Designing a minibinder against AcuB

The target is the putative bacterial acetoin utilization protein AcuB.

Target sequence: MELSIADIMVTRVVTVEMDDRLQLVKEIFDQASFHHLPVVDEDGTLSGMLSERDLLRAISPHIGAIGETNRDQETLLKRVHQVMTREPVTIAPHKSLDDASLLMLEYSIGSLPVLEDGKLVGIITWKDLLRAYSHLGRRP

Starting binder sequence: SIEELKEMLKMAEEIIKELRRRLRENGEPDPELRMMLKIIKAMHRQLFEEYEEEVEEEEEEEEQ

Predicted complex (target, then binder):
Amino acid sequence: MELSIADIMVTRVVTVEMDDRLQLVKEIFDQASFHHLPVVDEDGTLSGMLSERDLLRAISPHIGAIGETNRDQETLLKRVHQVMTREPVTIAPHKSLDDASLLMLEYSIGSLPVLEDGKLVGIITWKDLLRAYSHLGRRP
Amino acid sequence: SIEELKEMLKMAEEIIKELRRRLRENGEPDPELRMMLKIIKAMHRQLFEEYEEEVEEEEEEEEQ
């Protein structure tokens, strides 16, 4: 039996919208174990992707420190669309693990939003793929 | 995070070890196993590069 992306993807995906502020993104990443957020509009159409690294490059390193100023806090007011990757690489749920892996390698990315009929239906990461490969590698 | 990258590197290394074992036992080329091994080795390389970058960034932050 061959595994597809649909079989292993995460379907309960936290998302943000283009007009959300980076303060919300920071709050999400501070409490989450994941490092990427799909950016969707009201109907679930994917508009972009935002990584924790993108966030950290966009905000002041002084946030939360004793020397924090009003100017530092203003970096959290930036909008998601000012920082996000606008044309993220995506994959369909019926594709294979190898297809996902090759895309991640080609584009040097660690996660792929999964789209079906233009709507976000899941996300898959390196860790998900490695876990799945671990099970396949043990098959006699 | 550095800890997360270490975990993924370990997973990839274990998969590589098992795939090499299976290829030795079969005696004949298995193109599916060879493709899987090629992919996992490439993933390991990319993860190791990310790990090295994270270690360098952490060292720079500590110097500040």

All structures and all gains or losses in binding described here are computed predictions, and none has been checked by measurement.

Q: In trial 1, how does E18T/L47Y compare with the starting binder, the first parent?

A: The pair is computed to be unfavorable. In the parent, E18 on helix 1 rests against target G137, while L47 on helix 2 grazes target L130. The variant cannot be placed reliably on the target, so its contacts are unknown. Tyrosine may be too bulky at position 47, but its effect cannot be separated from that of E18T. The parent stays.

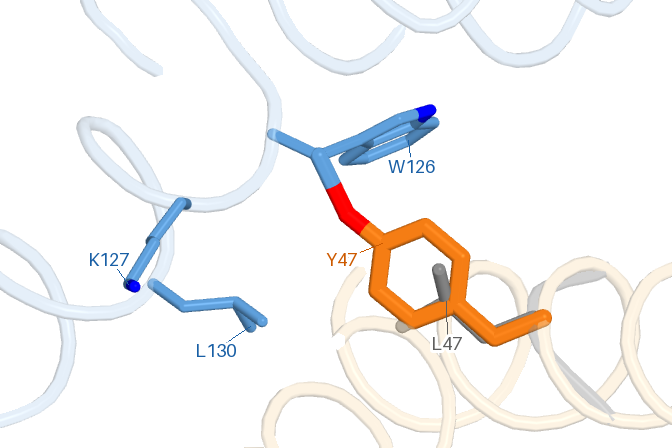
L47Y is shown near target W126, K127 and L130, with the old side chain gray, the new one orange and target residues blue. Here and below, any dashes link polar atoms that lie close in one sampled model; the text follows the consensus of the predictions, so the two can differ.

Q: Trial 2 makes I39L/M43L. What follows?

A: These replacements are computed to be unfavorable and are dropped. On binder helix 2, I39 contacts target D98 and L102, and M43 lies among target S101, W126, L129, L130 and Y133. No dependable binding arrangement emerges for the variant. Leucine keeps both positions hydrophobic, which suggests that side-chain shape matters at one or both.

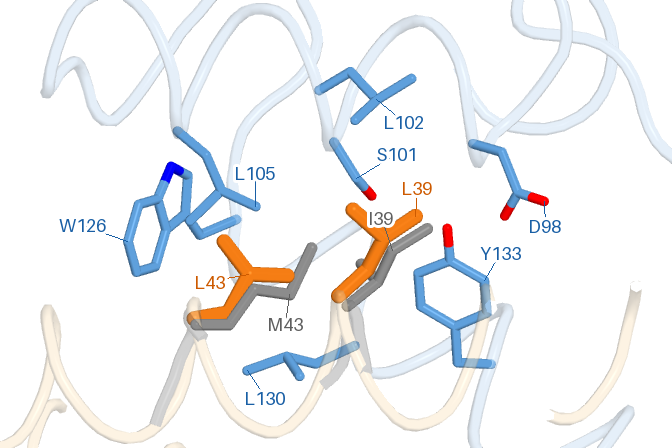
I39L/M43L is shown with target D98, S101, L102, L105, W126, L130 and Y133.

Q: What does A12L/M43E do in trial 3?

A: It is computed to be strongly unfavorable, and the parent stays. Binder A12 only brushes target L130, whereas M43 occupies a largely hydrophobic patch. The variant's placement is uncertain. Burying a charged glutamate in that patch would probably be costly, though a larger residue at position 12 could also crowd the interface.

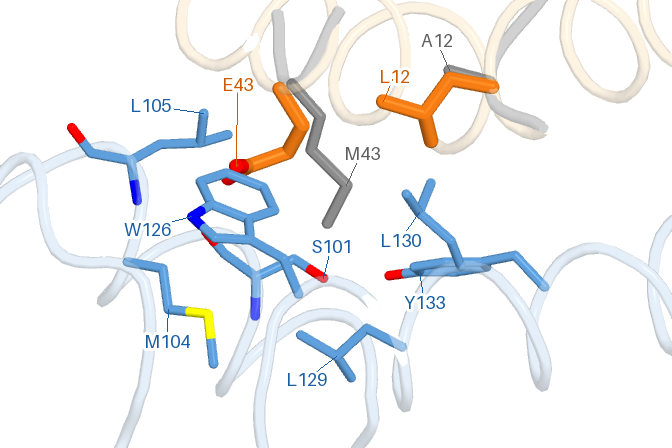
A12L/M43E is laid onto the parent's pose, near target residues including W126, L129, L130 and Y133.

Q: How does E4Y/M8L fare in trial 4?

A: This pair is computed to be strongly favorable and becomes the parent. On helix 1, Y4 still lies against target H35, without the hydrogen bond that E4 makes. L8, like M8, contacts target K127 and L130. Elsewhere, binder M11 reaches target K127, binder M43 and Q46 reach target L105, and M43 leaves target S101. An aromatic ring may suit the histidine, and leucine has less flexibility to lose than methionine, but neither replacement can be credited alone.

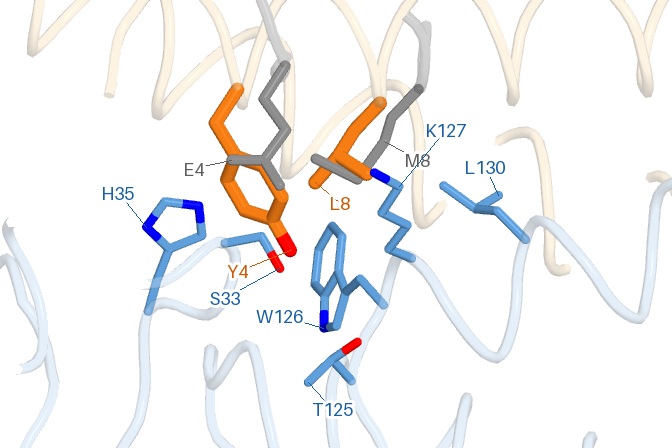
E4Y/M8L is shown with target S33, H35, T125, W126, K127 and L130.

Q: Trial 5 introduces A12E/L47A. What is the result?

A: The change is computed to be strongly unfavorable and is not kept. In the parent, A12 sits at the edge of target L130 and L47 leans on target W126. The variant has no trustworthy modelled position. Plausibly, glutamate brings charge too near a nonpolar surface, alanine leaves a gap beside the tryptophan, or both.

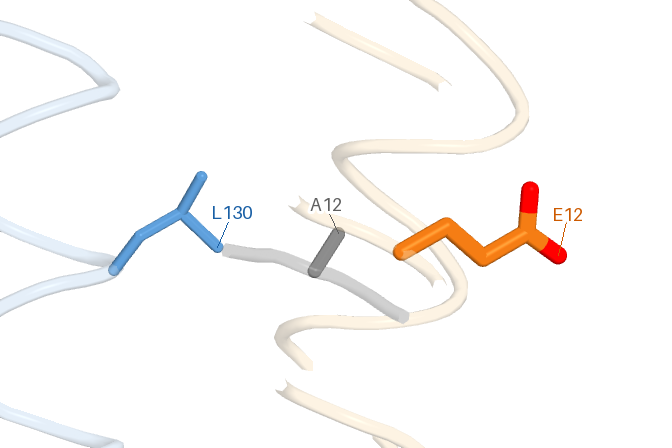
A12E is shown beside target L130.

Q: What happens with M36H/L47I in trial 6?

A: Together they are computed to be favorable, and both pass into the parent. H36 keeps the methionine's contact with target Y133 but not with target L136. I47 remains against target W126, which binder L8 now also reaches. The histidine ring may suit the tyrosine, or isoleucine may improve the fit around the tryptophan; the trial does not distinguish these explanations.

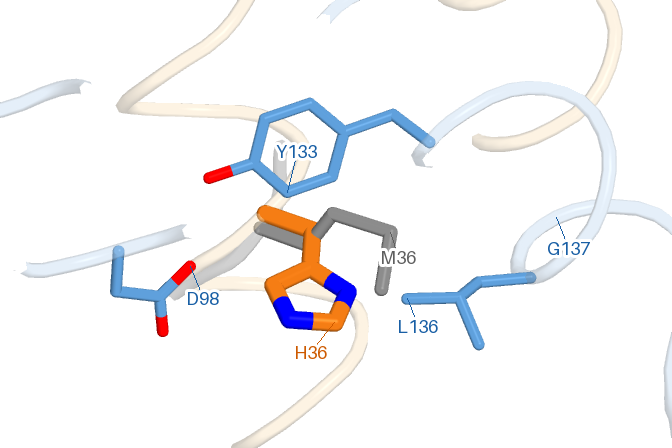
M36H is shown with target D98, Y133, L136 and G137.

Q: In trial 7, how does E7P/R22H compare with the parent?

A: It is computed to be unfavorable, so the parent stands. Binder E7 forms a salt bridge with target K127 that proline cannot make, and binder M11 also loses touch with that lysine. R22, late in helix 1, hydrogen-bonds to the backbone of target L136, G137 and R139, while the shorter H22 only skims R139. Either loss could matter, as could proline's tendency to disturb a helix.

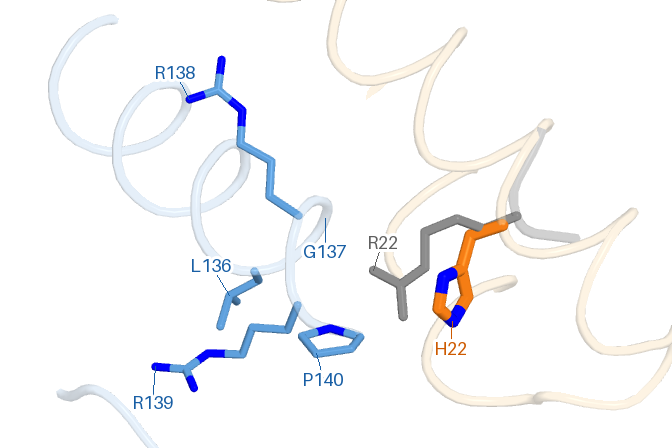
R22H is shown with target residues L136 through P140.

Q: Trial 8 combines S1A/M11L/R22Y. How does it fare?

A: The combination is computed to be strongly unfavorable and is discarded. Binder M11 spans target K127, L130 and R131, but L11 reaches only L130. Y22 gives up the arginine's backbone hydrogen bonds, and A1 loses the serine's faint contact with target H35 and E52. A new salt bridge from binder E18 to target R138 does not compensate. The losses at positions 11 and 22 seem the likeliest causes.

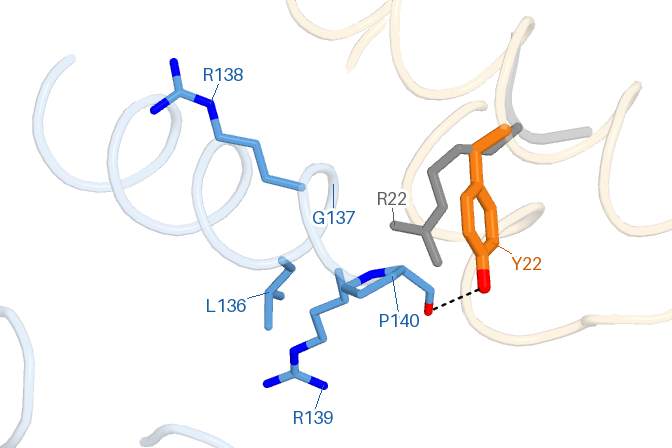
R22Y is shown with target residues L136 through P140.

Q: What is the effect of L19N/I39P in trial 9?

A: Its effect is computed to be strongly unfavorable, and the parent stays. Binder L19 rests on target G137, and I39 on target D98 and Y133; both replacements leave only glancing contacts. Farther along helix 2, Q46 loses target S108, and binder E50 and E53 lose their salt bridges to target R53. These distant changes suggest that proline distorts the helix, although L19N may contribute.

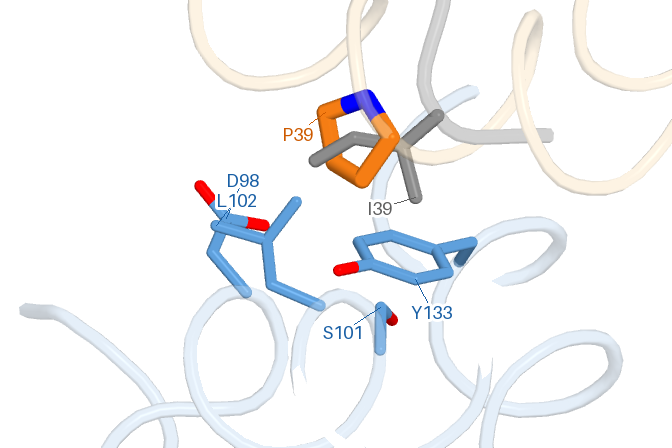
I39P is shown with target D98, S101, L102 and Y133.

Q: Trial 10 makes E50V/E60A/E61A. What follows?

A: This set is computed to be favorable and becomes the parent. V50 gives up the glutamate's salt bridge with target R53 but stays against target W126, to which binder Q46 gains a hydrogen bond. Position 60 has no lasting target contact either way, and A61 loses a contact with target P61. A nonpolar neighbor may suit the tryptophan better, though removing crowded negative charges from helix 2 could also help.

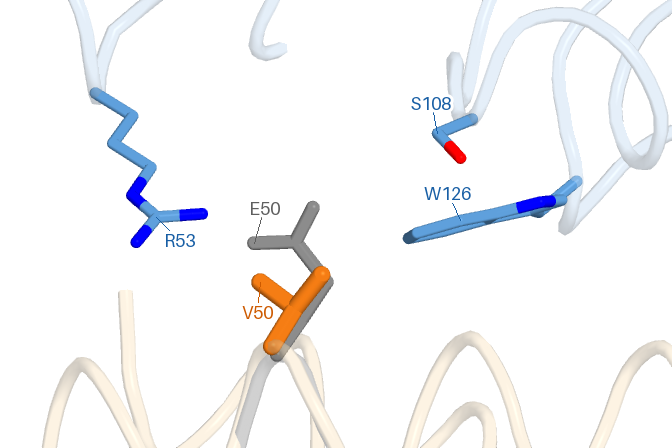
E50V is shown with target R53, S108 and W126.

Q: How does Y4L/R22W fare in trial 11?

A: The pair is computed to be unfavorable and is set aside. L4 still contacts target H35, but W22 makes no persistent contact, whereas R22 hydrogen-bonds to the backbone of target L136 and G137. As with histidine and tyrosine, a ring seems a poor substitute for arginine's long reach and hydrogen-bond donors. Losing the aromatic residue at position 4 may add to the cost.

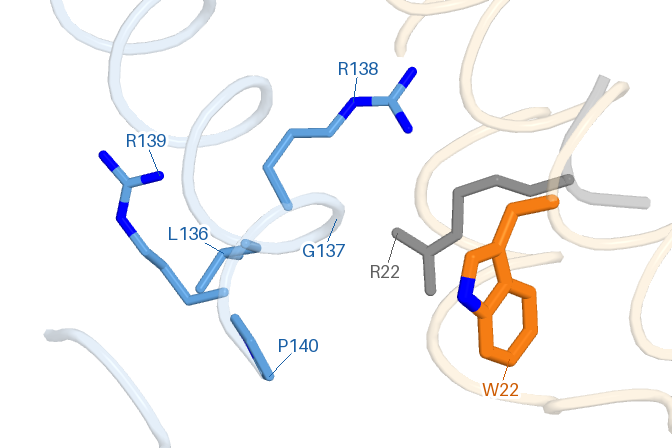
R22W is shown with target residues L136 through P140.

Q: What does L23I/Q46L do in trial 12?

A: It is computed to be about neutral, and the parent is retained. Neither residue at binder position 23 engages the target. Q46 hydrogen-bonds to target W126 and to the backbone of target M104 and L105. L46 loses those bonds but nestles against target L105, S108 and W126, so nonpolar packing may offset the loss.

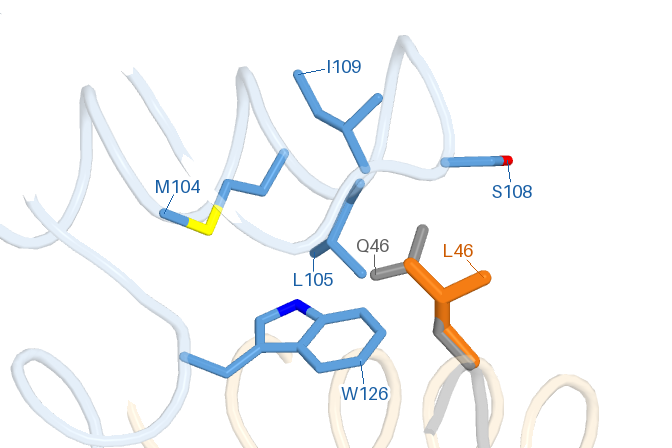
Q46L is shown with target M104, L105, S108, I109 and W126.

Q: Trial 13 tries M35R/Q46L. What is the result?

A: The result is computed to be roughly neutral, leaving the parent in place. L46 makes the same exchange of hydrogen bonds for packing. Binder M35 hardly reaches target D98, while R35 forms a salt bridge with it. That bridge brings no evident gain, perhaps because water competes for both charges.

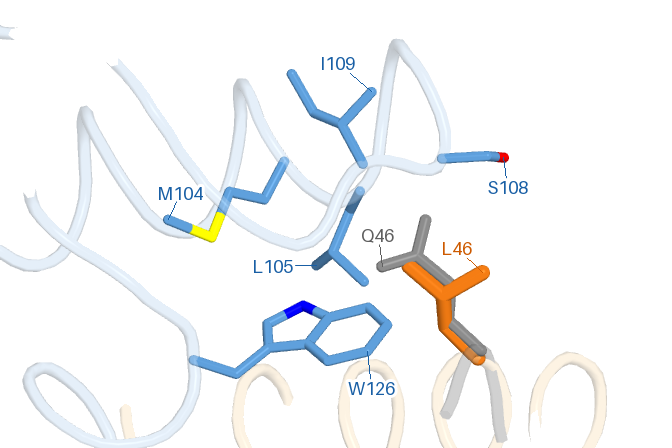
Q46L appears beside target M104, L105, S108, I109 and W126.

Q: In trial 14, how does K38G/A42S compare with the parent?

A: Binding is computed to be essentially unchanged, and neither replacement is kept. Binder position 38 has no stable target contact, and S42 meets target L105 as alanine does. Binder H36 gains a hydrogen bond to target D98 and I39 gains target L102, while R22 stops packing against target G137. These shifts may be minor or may cancel.

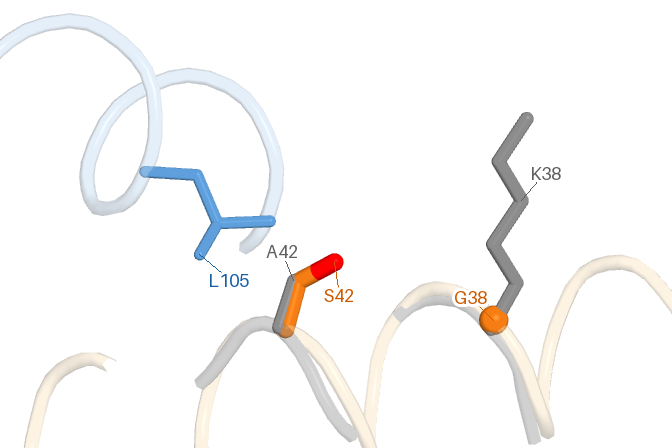
K38G/A42S is shown with target L105.

Q: What happens with L8H/Q46F in trial 15?

A: This variant is computed to be strongly unfavorable, and the parent stays. Binder L8 lies against target W126, K127 and L130, and Q46 meets the same tryptophan from the other helix. No reliable complex is predicted for the variant. A polar histidine may fit poorly in the leucine's nonpolar site, and phenylalanine may be too large at position 46.

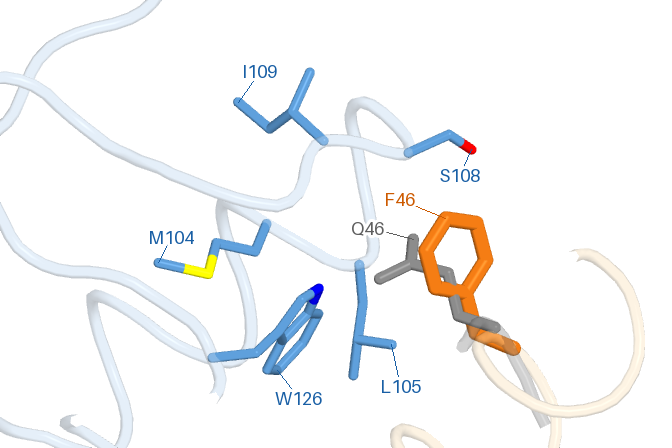
Q46F is shown with target M104, L105, S108, I109 and W126.

Q: Trial 16 introduces N26A/Q46L. How does it fare?

A: The pair is computed to be about neutral and is not carried forward. Binder position 26 holds no target contact before or after, and L46 again sits against target L105, S108 and W126. This supports the inference that leucine and glutamine serve about equally well there.

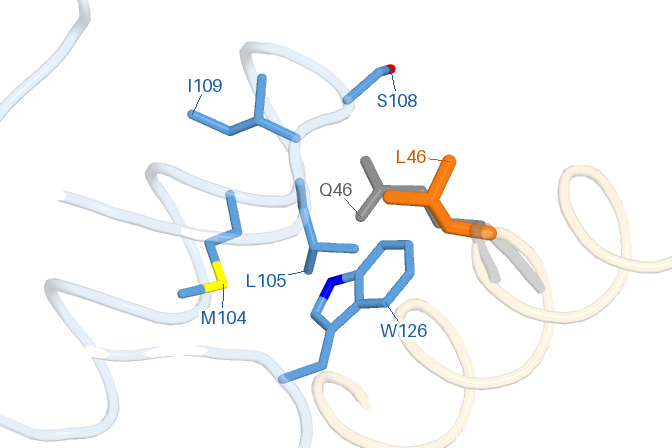
Q46L is drawn among target M104, L105, S108, I109 and W126.

Q: What is the effect of L5M/Q46F in trial 17?

A: It is computed to be unfavorable, so the parent remains. M5 loses the leucine's light touch on target W126. F46 contacts target S108 and W126 but lacks the glutamine's hydrogen bonds and the contact with target L105 that L46 preserves. Binder M43 also loses target L129. The ring may fit poorly, consistent with trial 15, though neither trial isolates it.

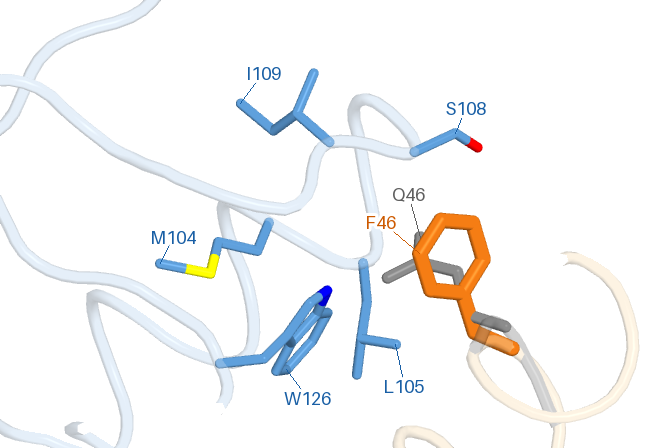
Q46F appears beside target M104, L105, S108, I109 and W126.

Q: Trial 18 makes E54D/E57M. What follows?

A: The change is computed to be roughly neutral and is not adopted. Binder E54 only grazes target R53, while D54 forms a salt bridge with it. Binder E57 bridges to target R53 and R57, whereas M57 merely brushes the latter. The gain at one position may balance the loss at the other.

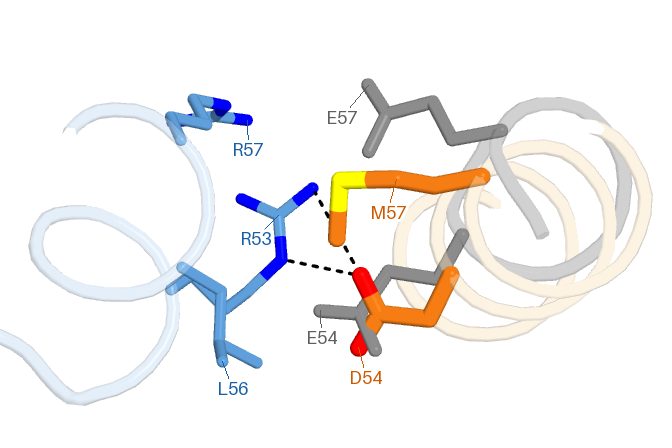
E54D/E57M is shown with target R53, L56 and R57.

Q: How does A42S/Q46L/E56A fare in trial 19?

A: Overall it is computed to be about neutral, and the parent stays. S42 keeps contact with target L105, L46 again trades hydrogen bonds for packing, and position 56 has no regular target partner. Binder I39 gains target L102 without evident benefit. Serine at 42 and leucine at 46 thus appear to be tolerated together.

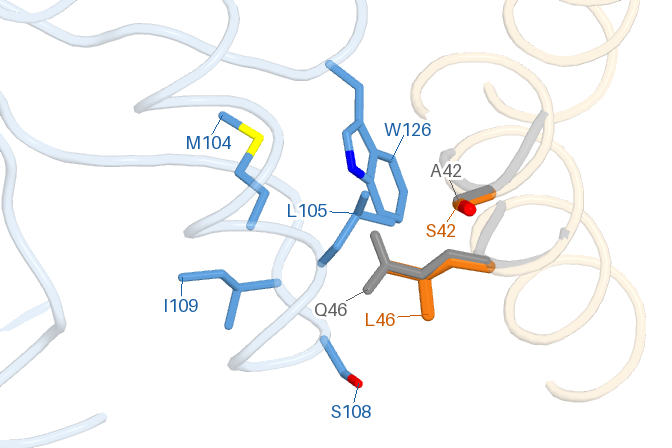
A42S/Q46L is shown with target M104, L105, S108, I109 and W126.

The best design comes from trial 10 and carries E4Y/M8L/M36H/L47I/E50V/E60A/E61A. Relative to the start, it is computed to be strongly favorable, and its interface is predicted with confidence.

Final binder sequence: SIEYLKELLKMAEEIIKELRRRLRENGEPDPELRMHLKIIKAMHRQIFEVYEEEVEEEEAAEEQ

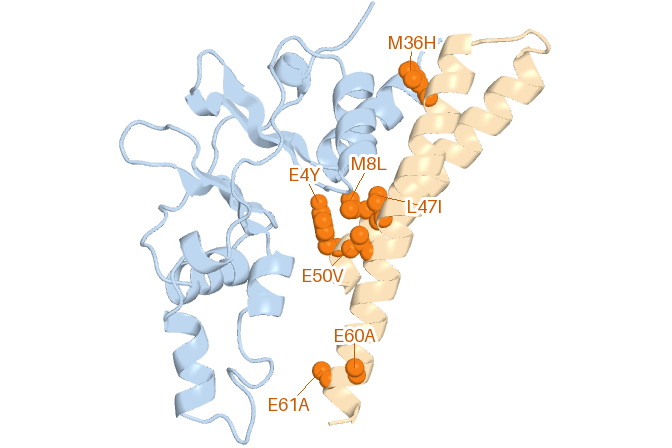
The final complex is shown with the target pale blue, the binder pale orange and the side chains that differ from the start as orange spheres.

The predictions favor a binder that covers target W126, L129, L130 and Y133 with well-fitted nonpolar side chains: L8, M11 and I15 from helix 1, and I39, I40, M43, I47 and V50 from helix 2. Around this core, the favored design places rings at binder positions 4 and 36, against target H35 and Y133 respectively, and a small residue at 42 against target L105. Binder position 46 accepts either hydrogen-bonding glutamine or nonpolar leucine.

At the edges, the predictions favor keeping binder R22 for the target backbone at L136 and G137, and binder E7 for target K127. Binder E53 and E57 complement the target's basic R53 and R57, although new salt bridges bring no clear predicted gain.

Because replacements are always tried in groups, the cautions are inferences. The predictions argue against proline within the helices, charged or polar residues at core binder positions 8, 12 and 43, rings at 22, 46 and 47, alanine at 47, and even leucine in place of M11, I39 or M43.